# Shaping a minibinder against a Sphingomonas acyl-CoA thioesterase

Our starting design was a 66-residue minibinder that laid its first strand and first helix against an acyl-CoA thioesterase from Sphingomonas sp. All structures and binding effects here were predicted by computation; none was measured in a laboratory.

Target sequence: MTEAPPDRAPDIRVTVMAADANPYGTAFVGWLFGQMALAGGSLASRLTGKRAPVVAADGFKFLAPVDVGDELSVWAEVAGEGKTSLTIATQAWKRDRHGESVARVAEGQFVFVGVDQ

Starting binder: SGVRIIRIDFNIPLQPGEEVDSILRDIRPYLEEIDLFDEDDDEIDMEAEELDDGSVDIHVTIKKRN

Computed backbone of the complex, before any changes:
């Protein structure tokens, strides 16, 4: 298990805002999943050169809560290729607002399909 | 081809006083916002199980018409 995030620029880096969190200050998991989908979709669109909607999402685990003020970072990378599809692995990490602690908070894979080959 | 099925497994720590049904309601609009779920055309099933460690497992199945 990797103790550190990938050593490259993330595809998305964003601070969690109150608007995307529940009343206790924890980011909604749907919002976090959406950030991962955006990261994967951006990569899929760049690689196919066209629209690439999600057609599957498998094995998503949300490993730790993310709080308002935390820095969320998402990495996407190709895990597999089909004739018209890309399997893209995503992982999300947080950095505590008030320190240097980092933790993996989510991981999973998307399958994207490019429209028209 | 005609029907696509998306399966998503969520394991989410349950906050004090938080109800599982509230978590499910909160997830649904985000799935729609990112186009995984269209309320008019798609079917969605969400099942949840509260675990002994205070987390909840949520299994989402979306049957896409398109």
């Amino acid at each position: 298990m990797t103790e550190a995030p990938p050593d490259r620029a993330p595809d998305i880096r964003v601070t969690v805002m109150a608007a995307d969190a529940n009343p206790y200050g924890t980011a909604f998991v749907g919002w976090l999943f959406g950030q991962m989908a955006l990261a994967g979709g951006s990569l899929a669109s760049r690689l196919t050169g066209k629209r690439a909607p999600v057609v599957a999402a498998d094995g998503f685990k949300f490993l730790a809560p993310v709080d308002v003020g935390d820095e969320l970072s998402v990495w996407a990378e190709v895990a597999g290729e089909g004739k018209t599809s890309l399997t893209i692995a995503t992982q999300a990490w947080k950095r505590d607002r008030h320190g240097e602690s980092v933790a993996r908070v989510a991981e999973g894979q998307f399958v994207f399909v490019g429209v028209d080959q | 081809s005609g029907v696509r099925i998306i399966r998503i497994d969520f394991n989410i720590p349950l906050q004090p006083g938080e109800e599982v049904d509230s978590i499910l309601r909160d997830i649904r609009p985000y799935l729609e916002e990112i186009d995984l779920f269209d309320e008019d055309d798609d079917e969605i099933d969400m099942e949840a199980e509260e675990l002994d460690d205070g987390s909840v497992d949520i299994h989402v199945t979306i049957k896409k018409r398109n």

Along the binder's strand, Ile6, Ile8, Phe10 and Ile12 covered the target's Val55, Ala57, Phe33, Phe62 and Val29. From the binder's helix, Asp26 and Tyr30 met target Phe28, with Tyr30 also reaching target Gly30 and Trp31, while Leu31 and Ile34 leaned on target Phe33. Just past the helix, binder Leu36 touched target Val54.

Each design was made from the running best and compared with it. Substitutions always refer to the binder.

## Design 1: Pro13→Leu and Leu36→Gln

Pro13→Leu in the first strand and Leu36→Gln in the loop were together computed to be favorable. Pro13 had made no lasting contact, whereas Leu13 formed a backbone hydrogen bond with target Phe62. Proline lacks an amide hydrogen, so replacing it plausibly let the strand pair further along the target.

Gln36 gave up the contact with target Val54, but the pose shifted: binder Ile34 now met that valine, and binder Arg4 hydrogen-bonded to its backbone. Both substitutions were carried forward.

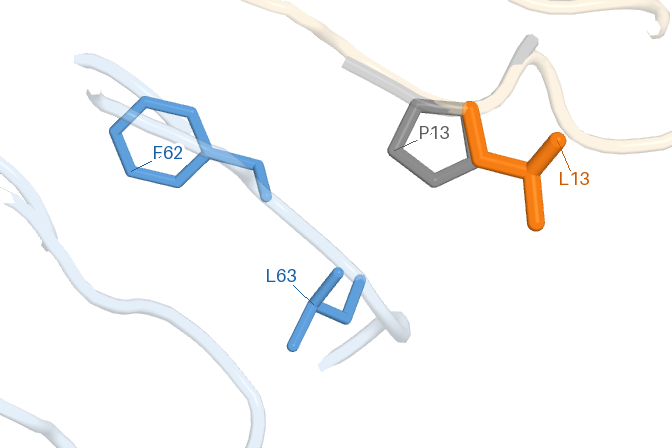
Pro13→Leu near target Phe62 and Leu63, with the old binder laid onto the new pose, the old side chain gray, the new one orange and target residues blue. In every panel, a dashed line is a polar contact in that particular model; the description keeps to bonds found in a majority of the models.

## Design 2: Asp26→Val and Asp35→Glu

Two helix substitutions, Asp26→Val and Asp35→Glu, were computed to be strongly unfavorable and were dropped. Asp26 had rested against target Phe28, and Asp35 had grazed target Pro53 and Val54. The variant could not be placed reliably. Valine's branching suits helices poorly, which may have mattered, but there were no new contacts to judge by.

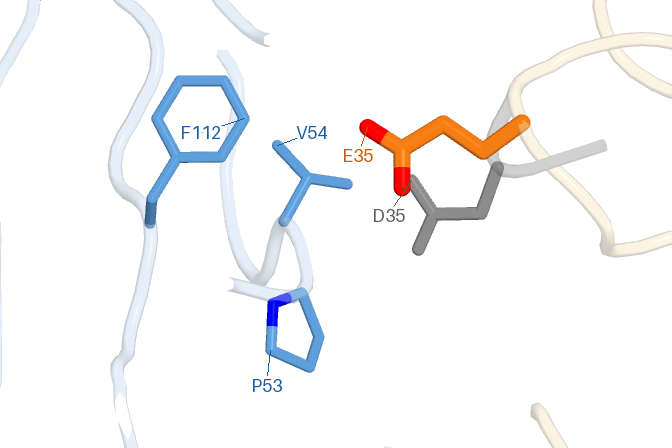
Asp35→Glu near target Pro53, Val54 and Phe112, with the variant laid onto the earlier pose.

## Design 3: Ile27→Leu and Tyr30→His

With Ile27→Leu and Tyr30→His, both in the helix, the computed effect was neutral. Leu27 settled against target Val29, which isoleucine had only brushed. The smaller His30 kept target Gly30 and Trp31 but lost Phe28. Gain and loss may have cancelled, and the running best stood.

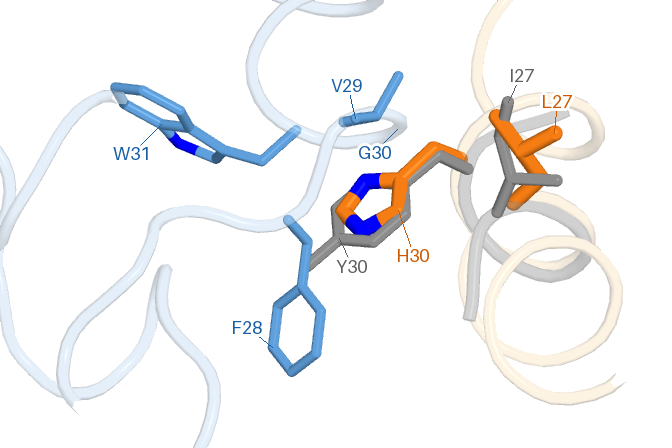
Tyr30→His and Ile27→Leu beside target Phe28, Val29, Gly30 and Trp31.

## Design 4: Asn11→Pro and Ile27→Val

Asn11→Pro in the strand, with Ile27→Val in the helix, was computed to be highly unfavorable and was discarded. No trustworthy pose emerged. Binder Asn11 had paired its backbone with target Phe60 and Phe62, and proline cannot donate a backbone hydrogen bond. Broken strand pairing was therefore the likelier cause, since Ile27 had hardly touched the target.

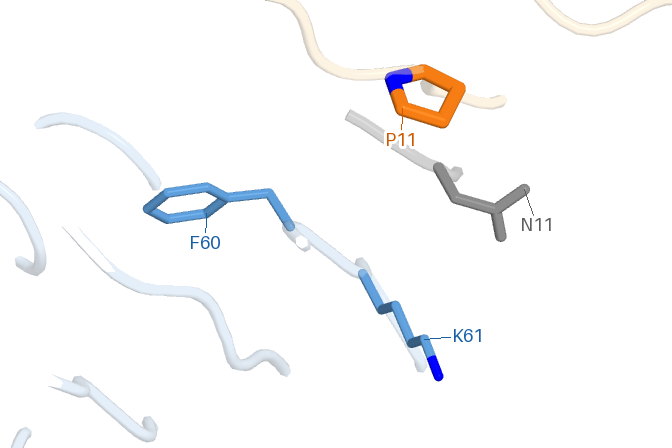
Asn11→Pro beside target Phe60 and Lys61.

## Design 5: Arg4→Leu, Phe10→Tyr and Ile27→Thr

Combining Arg4→Leu, Phe10→Tyr and Ile27→Thr was computed to be very unfavorable, and none was kept. Arg4 had lain against target Pro53 and hydrogen-bonded to the target's Val54 backbone, which a leucine side chain cannot do. Tyrosine added a polar hydroxyl where Phe10 had met target Phe33 and Phe62, and threonine put a polar group into the helix. With the pose uncertain, these remained only possible explanations.

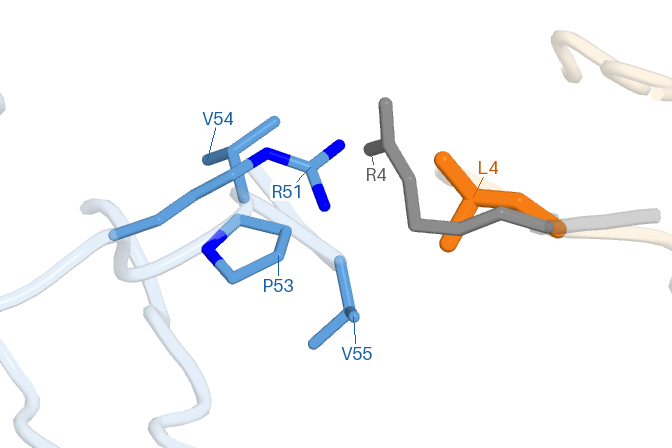
Arg4→Leu near target Arg51, Pro53, Val54 and Val55, with the variant laid onto the earlier pose.

## Design 6: Asp9→Thr, Phe10→Met and Ile27→Leu

Asp9→Thr and Phe10→Met in the strand, plus Ile27→Leu in the helix, were computed to be strongly favorable. Asp9 had held a negative charge close to target Asp58. Thr9 removed that charge, preserved the backbone pairing with target Ala57 and Phe60, and added a hydrogen bond to the target's Gly59 backbone.

Flexible Met10 kept phenylalanine's partners, target Phe33 and Phe62, and also reached Phe60. Leu27 only skimmed target Gly30, so the strand changes probably mattered most. All three entered the running best.

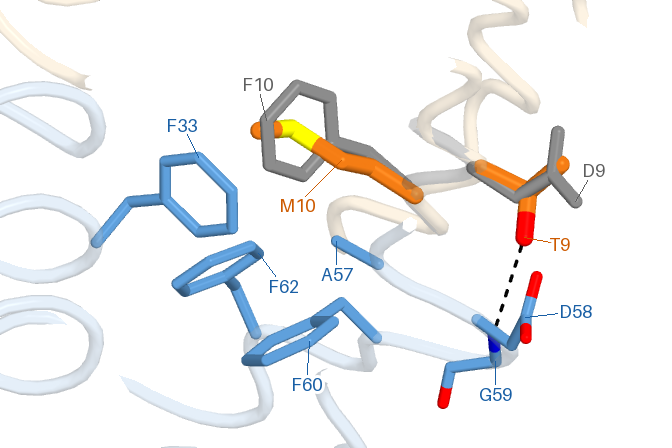
Asp9→Thr and Phe10→Met among target Phe33, Ala57, Asp58, Gly59, Phe60 and Phe62.

## Design 7: Arg25→Ala and Tyr30→His

The helix pair Arg25→Ala and Tyr30→His was computed to be unfavorable and was set aside. Position 25 had no stable target contact before or after, and His30 retained tyrosine's partners, target Phe28, Gly30 and Trp31. The contacts did not explain the decline.

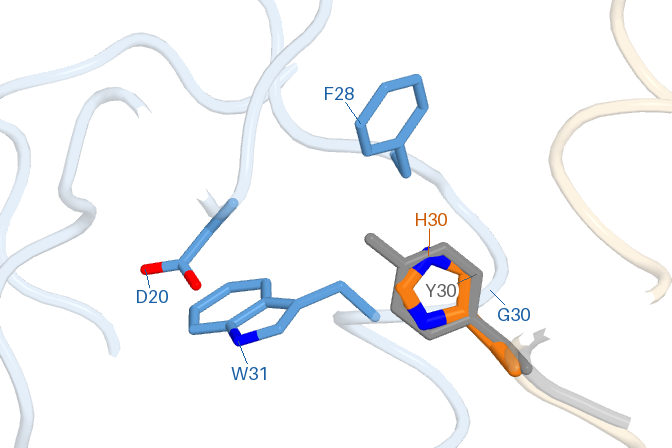
Tyr30→His near target Asp20, Phe28, Gly30 and Trp31.

## Design 8: Leu31→Tyr and Phe37→Val

For Leu31→Tyr in the helix and Phe37→Val in the loop, the computed outcome was sharply unfavorable. Tyr31 still met target Phe33, but Val37 lost the contact phenylalanine had made with target Arg51. Binder Leu27 gained target Val29, while binder Tyr30 lost target Phe28. The bulkier tyrosine may have nudged the helix, or the loop may have missed its ring. Neither substitution was kept.

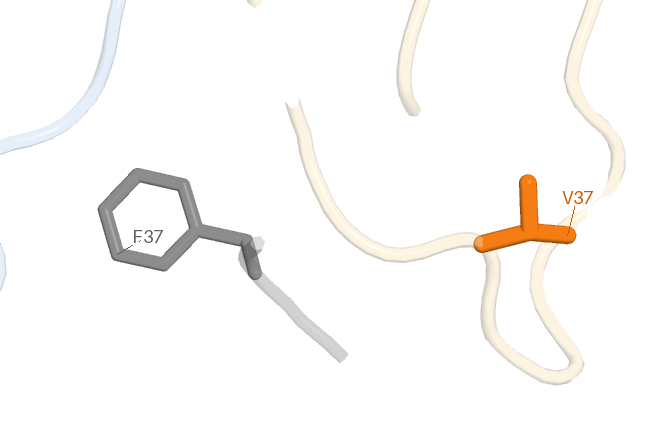
Phe37→Val, with the old binder laid onto the new pose and no target residue close enough to be drawn.

## Design 9: Ile8→Leu, Met10→Leu and Gln15→Ile

Ile8→Leu, Met10→Leu and Gln15→Ile were computed to be unfavorable by a wide margin, leaving the running best unchanged. Both strand leucines kept their predecessors' partners, and Ile15 in the loop added target Thr26 to its contact with Pro65. Binder Thr9 even gained a hydrogen bond to target Asp58. However, binder Arg7 lost its backbone pairing with target Val55, suggesting that the differently shaped side chains had disturbed the strand's fit.

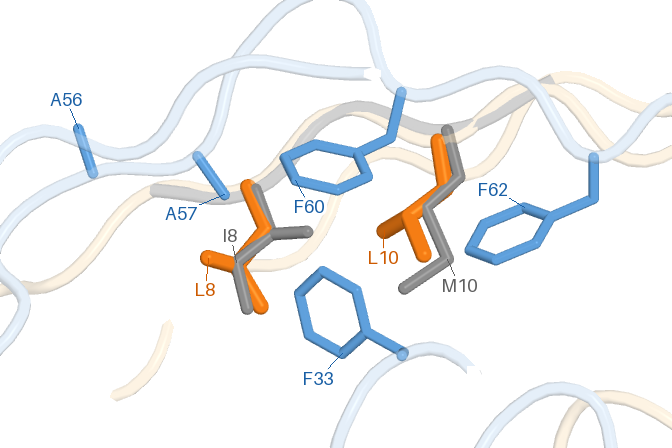
Met10→Leu and Ile8→Leu against target Phe33, Ala56, Ala57, Phe60 and Phe62.

## Design 10: Arg4→Phe, Ile8→Val and Leu13→Trp

The strand substitutions Arg4→Phe, Ile8→Val and Leu13→Trp were computed to be unfavorable and went no further. Phe4 traded the hydrogen bond to target Val54 for nonpolar contact with Val55. Val8 held on to target Phe33 and Ala57, but Trp13 merely brushed target Phe62, where leucine had paired its backbone. Binder Arg7 also unpaired from target Val55, and binder Ile12 left target Val29. The strand seemed to have loosened at both ends.

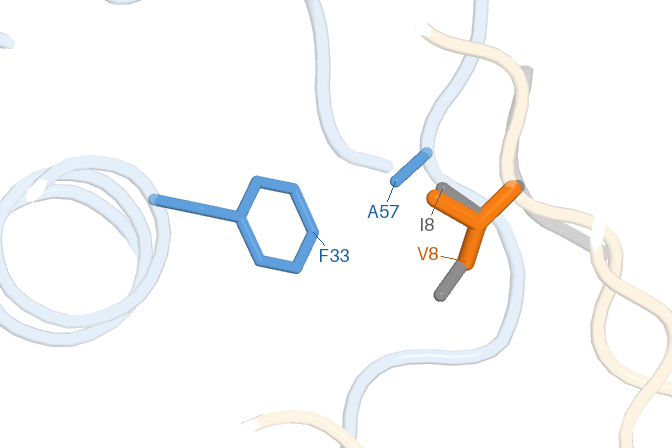
Ile8→Val beside target Phe33 and Ala57.

## Design 11: Asn11→Leu, Gln36→Trp and Phe37→Trp

Asn11→Leu in the strand, with Gln36→Trp and Phe37→Trp in the loop, was computed to be unfavorable and was not retained. Leu11 kept its backbone pairing and added contact with target Lys61. Trp36 reached target Phe33 and Val54, while Trp37 left target Arg51 for Pro53, Val55 and Val115 and paired with the Val54 backbone. Binder Asp35 also bonded to that backbone and formed a salt bridge with target Arg51.

Meanwhile, binder Arg4 and Ile6 lost target Val54, and binder Arg7 lost its pairing with target Val55. The enlarged loop apparently competed with the strand for the same surface.

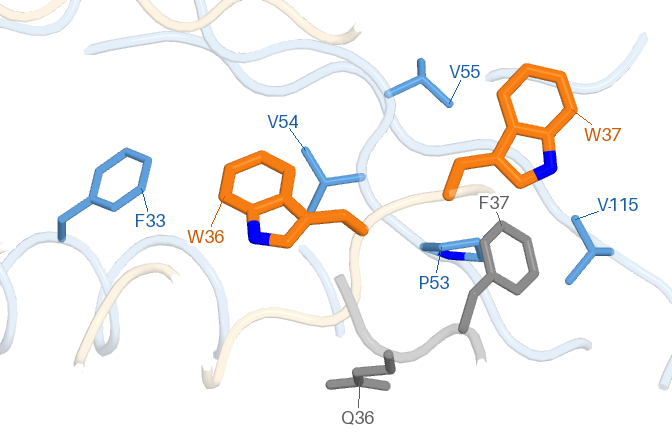
Phe37→Trp and Gln36→Trp near target Phe33, Pro53, Val54, Val55 and Val115, with the old binder laid onto the new pose.

## Design 12: Glu39→Gly and Ala48→Pro

Glu39→Gly in the loop and Ala48→Pro in the second strand were computed to make little difference, and the running best stayed. Neither position engaged the target before or after, which probably explained why such drastic backbone changes were tolerated.

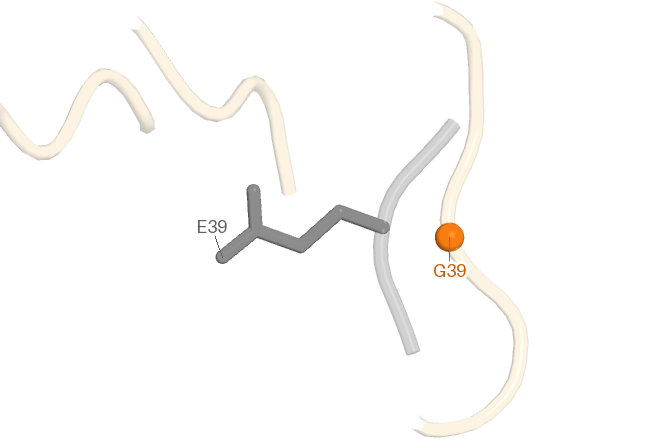
Glu39→Gly, with no target residue close enough to be drawn.

## Design 13: Thr9→Asp, Met10→Phe and Gln36→Met

Thr9→Asp, Met10→Phe and Gln36→Met were computed to be heavily unfavorable and were rejected. Asp9 again sat near the like charge of target Asp58 and lost the bond to Gly59, while Phe10 fell short of target Phe60. Met36 gained target Phe33 and Val54, but binder Ile6 lost that valine and binder Arg7 unpaired from target Val55. This reversal supported the value of Thr9 and Met10, though Met36 could have shared the blame.

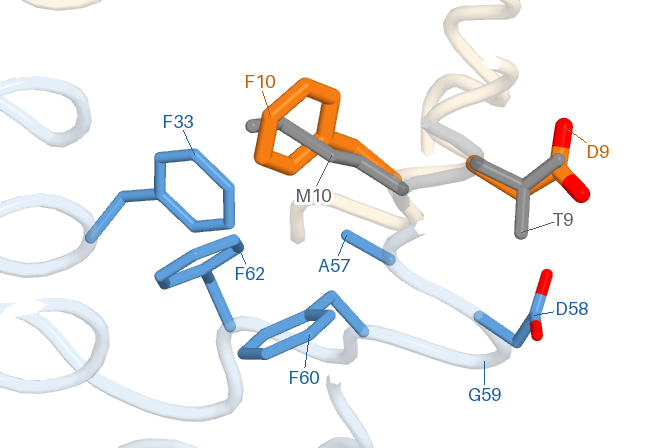
Thr9→Asp and Met10→Phe among target Phe33, Ala57, Asp58, Gly59, Phe60 and Phe62.

## Design 14: Ile5→Phe and Asn11→Leu

The computed effect of Ile5→Phe and Asn11→Leu was negligible, so neither was adopted. Position 5 only grazed target Val55 with either side chain. Leu11 added contact with target Lys61 and kept the pairing with target Phe60 and Phe62, suggesting that this strand position served mainly through its backbone.

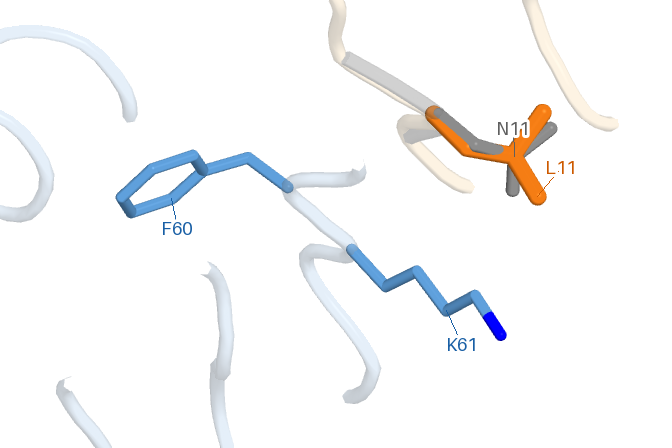
Asn11→Leu beside target Phe60 and Lys61.

## Design 15: Ile6→Arg and Tyr30→Leu

Ile6→Arg in the strand and Tyr30→Leu in the helix were computed to be severely unfavorable and were abandoned. The first put a charge where isoleucine had covered target Val54 and Val55. The second removed the ring that had lain over target Phe28, Gly30 and Trp31. Either could have been costly, but no dependable pose was available to inspect.

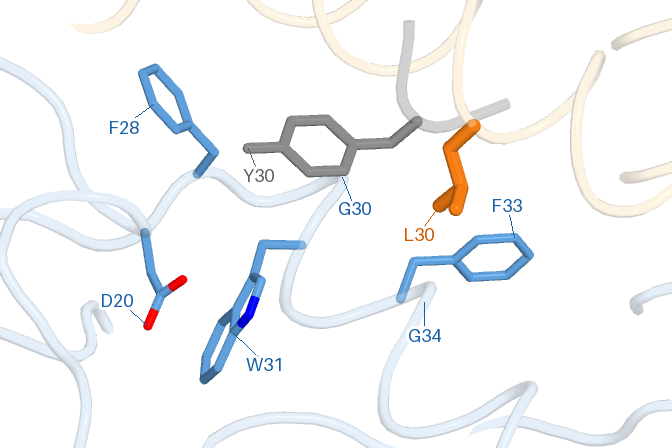
Tyr30→Leu near target Asp20, Phe28, Gly30, Trp31, Phe33 and Gly34.

## Design 16: Ile6→Val and Thr9→Ser

Shortening two strand side chains, through Ile6→Val and Thr9→Ser, was computed to be essentially neutral. Val6 still covered target Val54 and Val55, and Ser9 preserved threonine's hydrogen bonds, including the one to target Gly59. Binder Arg4 picked up target Val55. Keeping each position's chemistry seemed sufficient, and the running best remained.

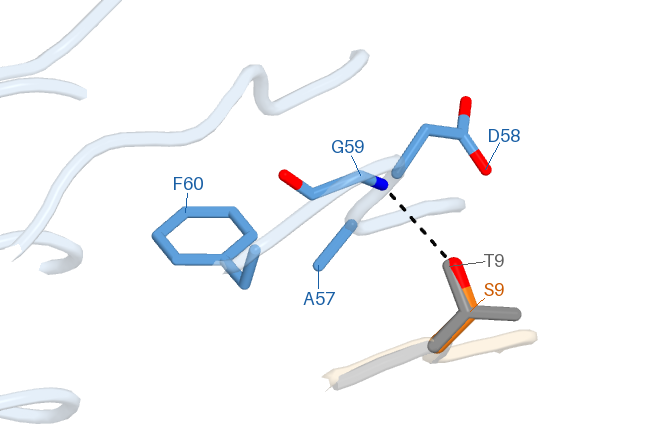
Thr9→Ser beside target Ala57, Asp58, Gly59 and Phe60.

## Design 17: Tyr30→His and Asp35→Phe

In the helix, Tyr30→His and Asp35→Phe were computed to be favorable, and both were carried forward. His30 kept target Phe28, Gly30 and Trp31. Where Asp35 had barely reached target Pro53, Phe35 nestled against target Phe33 and Val54. Binder Arg4 gained target Val55 and binder Ile34 gained target Gly34, although binder Ile8 lost target Phe33.

Histidine had brought no improvement in its earlier combinations, so the new nonpolar contact at position 35 was the likelier contributor.

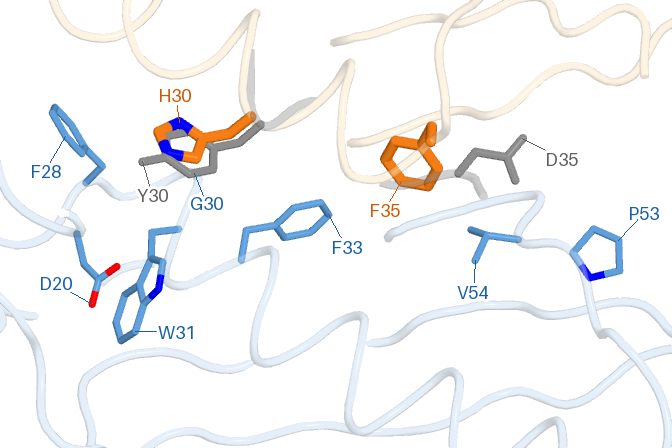
Tyr30→His and Asp35→Phe near target Asp20, Phe28, Gly30, Trp31, Phe33, Pro53 and Val54.

## Design 18: Phe35→Lys and Asp41→Ile

Phe35→Lys, accompanied by Asp41→Ile in the loop, was computed to be unfavorable and was not kept. Lys35 lost target Phe33 and Val54, and position 41 stayed clear of the target. Binder Ile8 regained target Phe33, and binder Gln36 reached target Ala37 and the Val54 backbone, but binder Arg4 let go of target Pro53, Val54 and Val55. This fitted the idea that the patch preferred a ring to a charge at position 35.

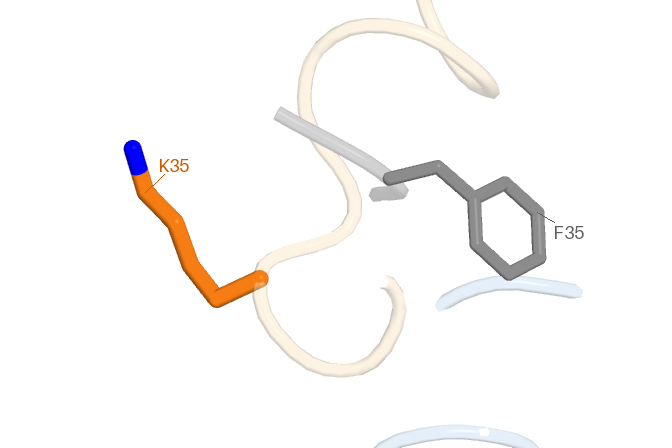
Phe35→Lys, with the old binder laid onto the new pose and no target residue close enough to be drawn.

## Design 19: Asn11→Gln and His30→Trp

Together, Asn11→Gln and His30→Trp were computed to be unfavorable, and the running best held. Gln11 maintained the backbone pairing, while Trp30 kept target Gly30 and Trp31 but lost Phe28. Binder Ile34 gained target Ala37, yet binder Arg4 lost target Pro53 and Val54, and binder Ile6 also left that valine. The larger ring may have tilted the binder.

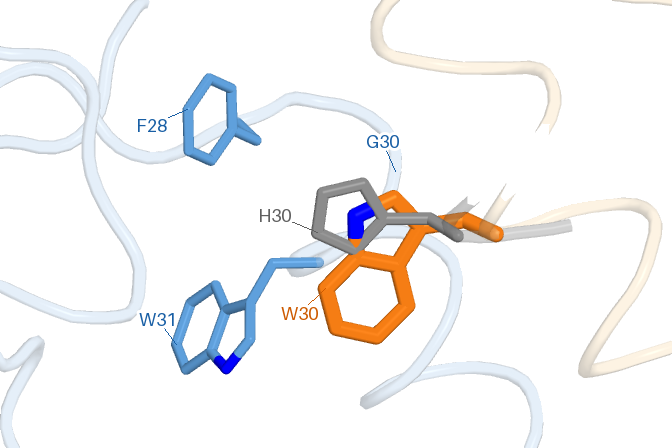
His30→Trp beside target Phe28, Gly30 and Trp31.

## The resulting binder

Design 17 was the best overall, computed to be far more favorable than the start, with a confidently predicted interface. It carried Asp9→Thr, Phe10→Met, Pro13→Leu, Ile27→Leu, Tyr30→His, Asp35→Phe and Leu36→Gln.

Final binder: SGVRIIRITMNILLQPGEEVDSILRDLRPHLEEIFQFDEDDDEIDMEAEELDDGSVDIHVTIKKRN

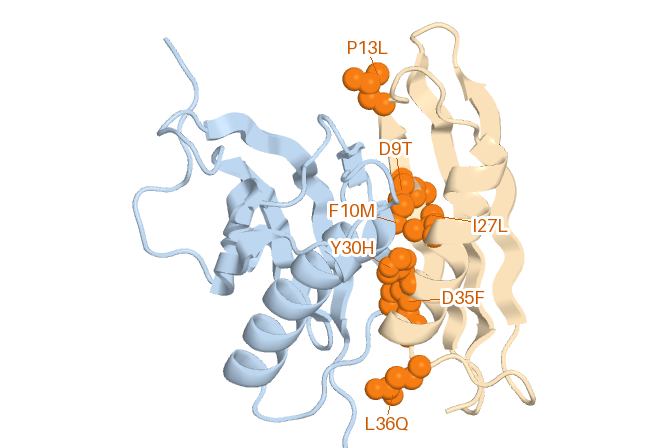
The final complex, with the target pale blue, the binder pale orange and the side chains that differ from the start as orange spheres.

## What this target wants from a binder

The predictions favored continuous strand pairing, with the backbones of binder positions 7, 9, 11 and 13 bonded to target Val55, Ala57, Phe60 and Phe62. Along that strand, they favored arginine at 4 to reach the target's Val54 backbone, isoleucine or valine at 6, and isoleucine at 8 and 12. Position 9 suited a small, uncharged hydroxyl side chain near target Asp58 and Gly59, and position 10 suited flexible methionine among target Phe33, Phe60 and Phe62.

On the binder's helix, they favored histidine or tyrosine at 30, over target Phe28, Gly30 and Trp31, with Leu31, Ile34 and Phe35 gathered around target Phe33.

Because substitutions always came in groups, the warnings were inferences. The predictions argued against proline in the pairing strand, a negative charge at binder position 9, charges at 6 or 35, and bulky loop residues that gained contacts at the strand's expense.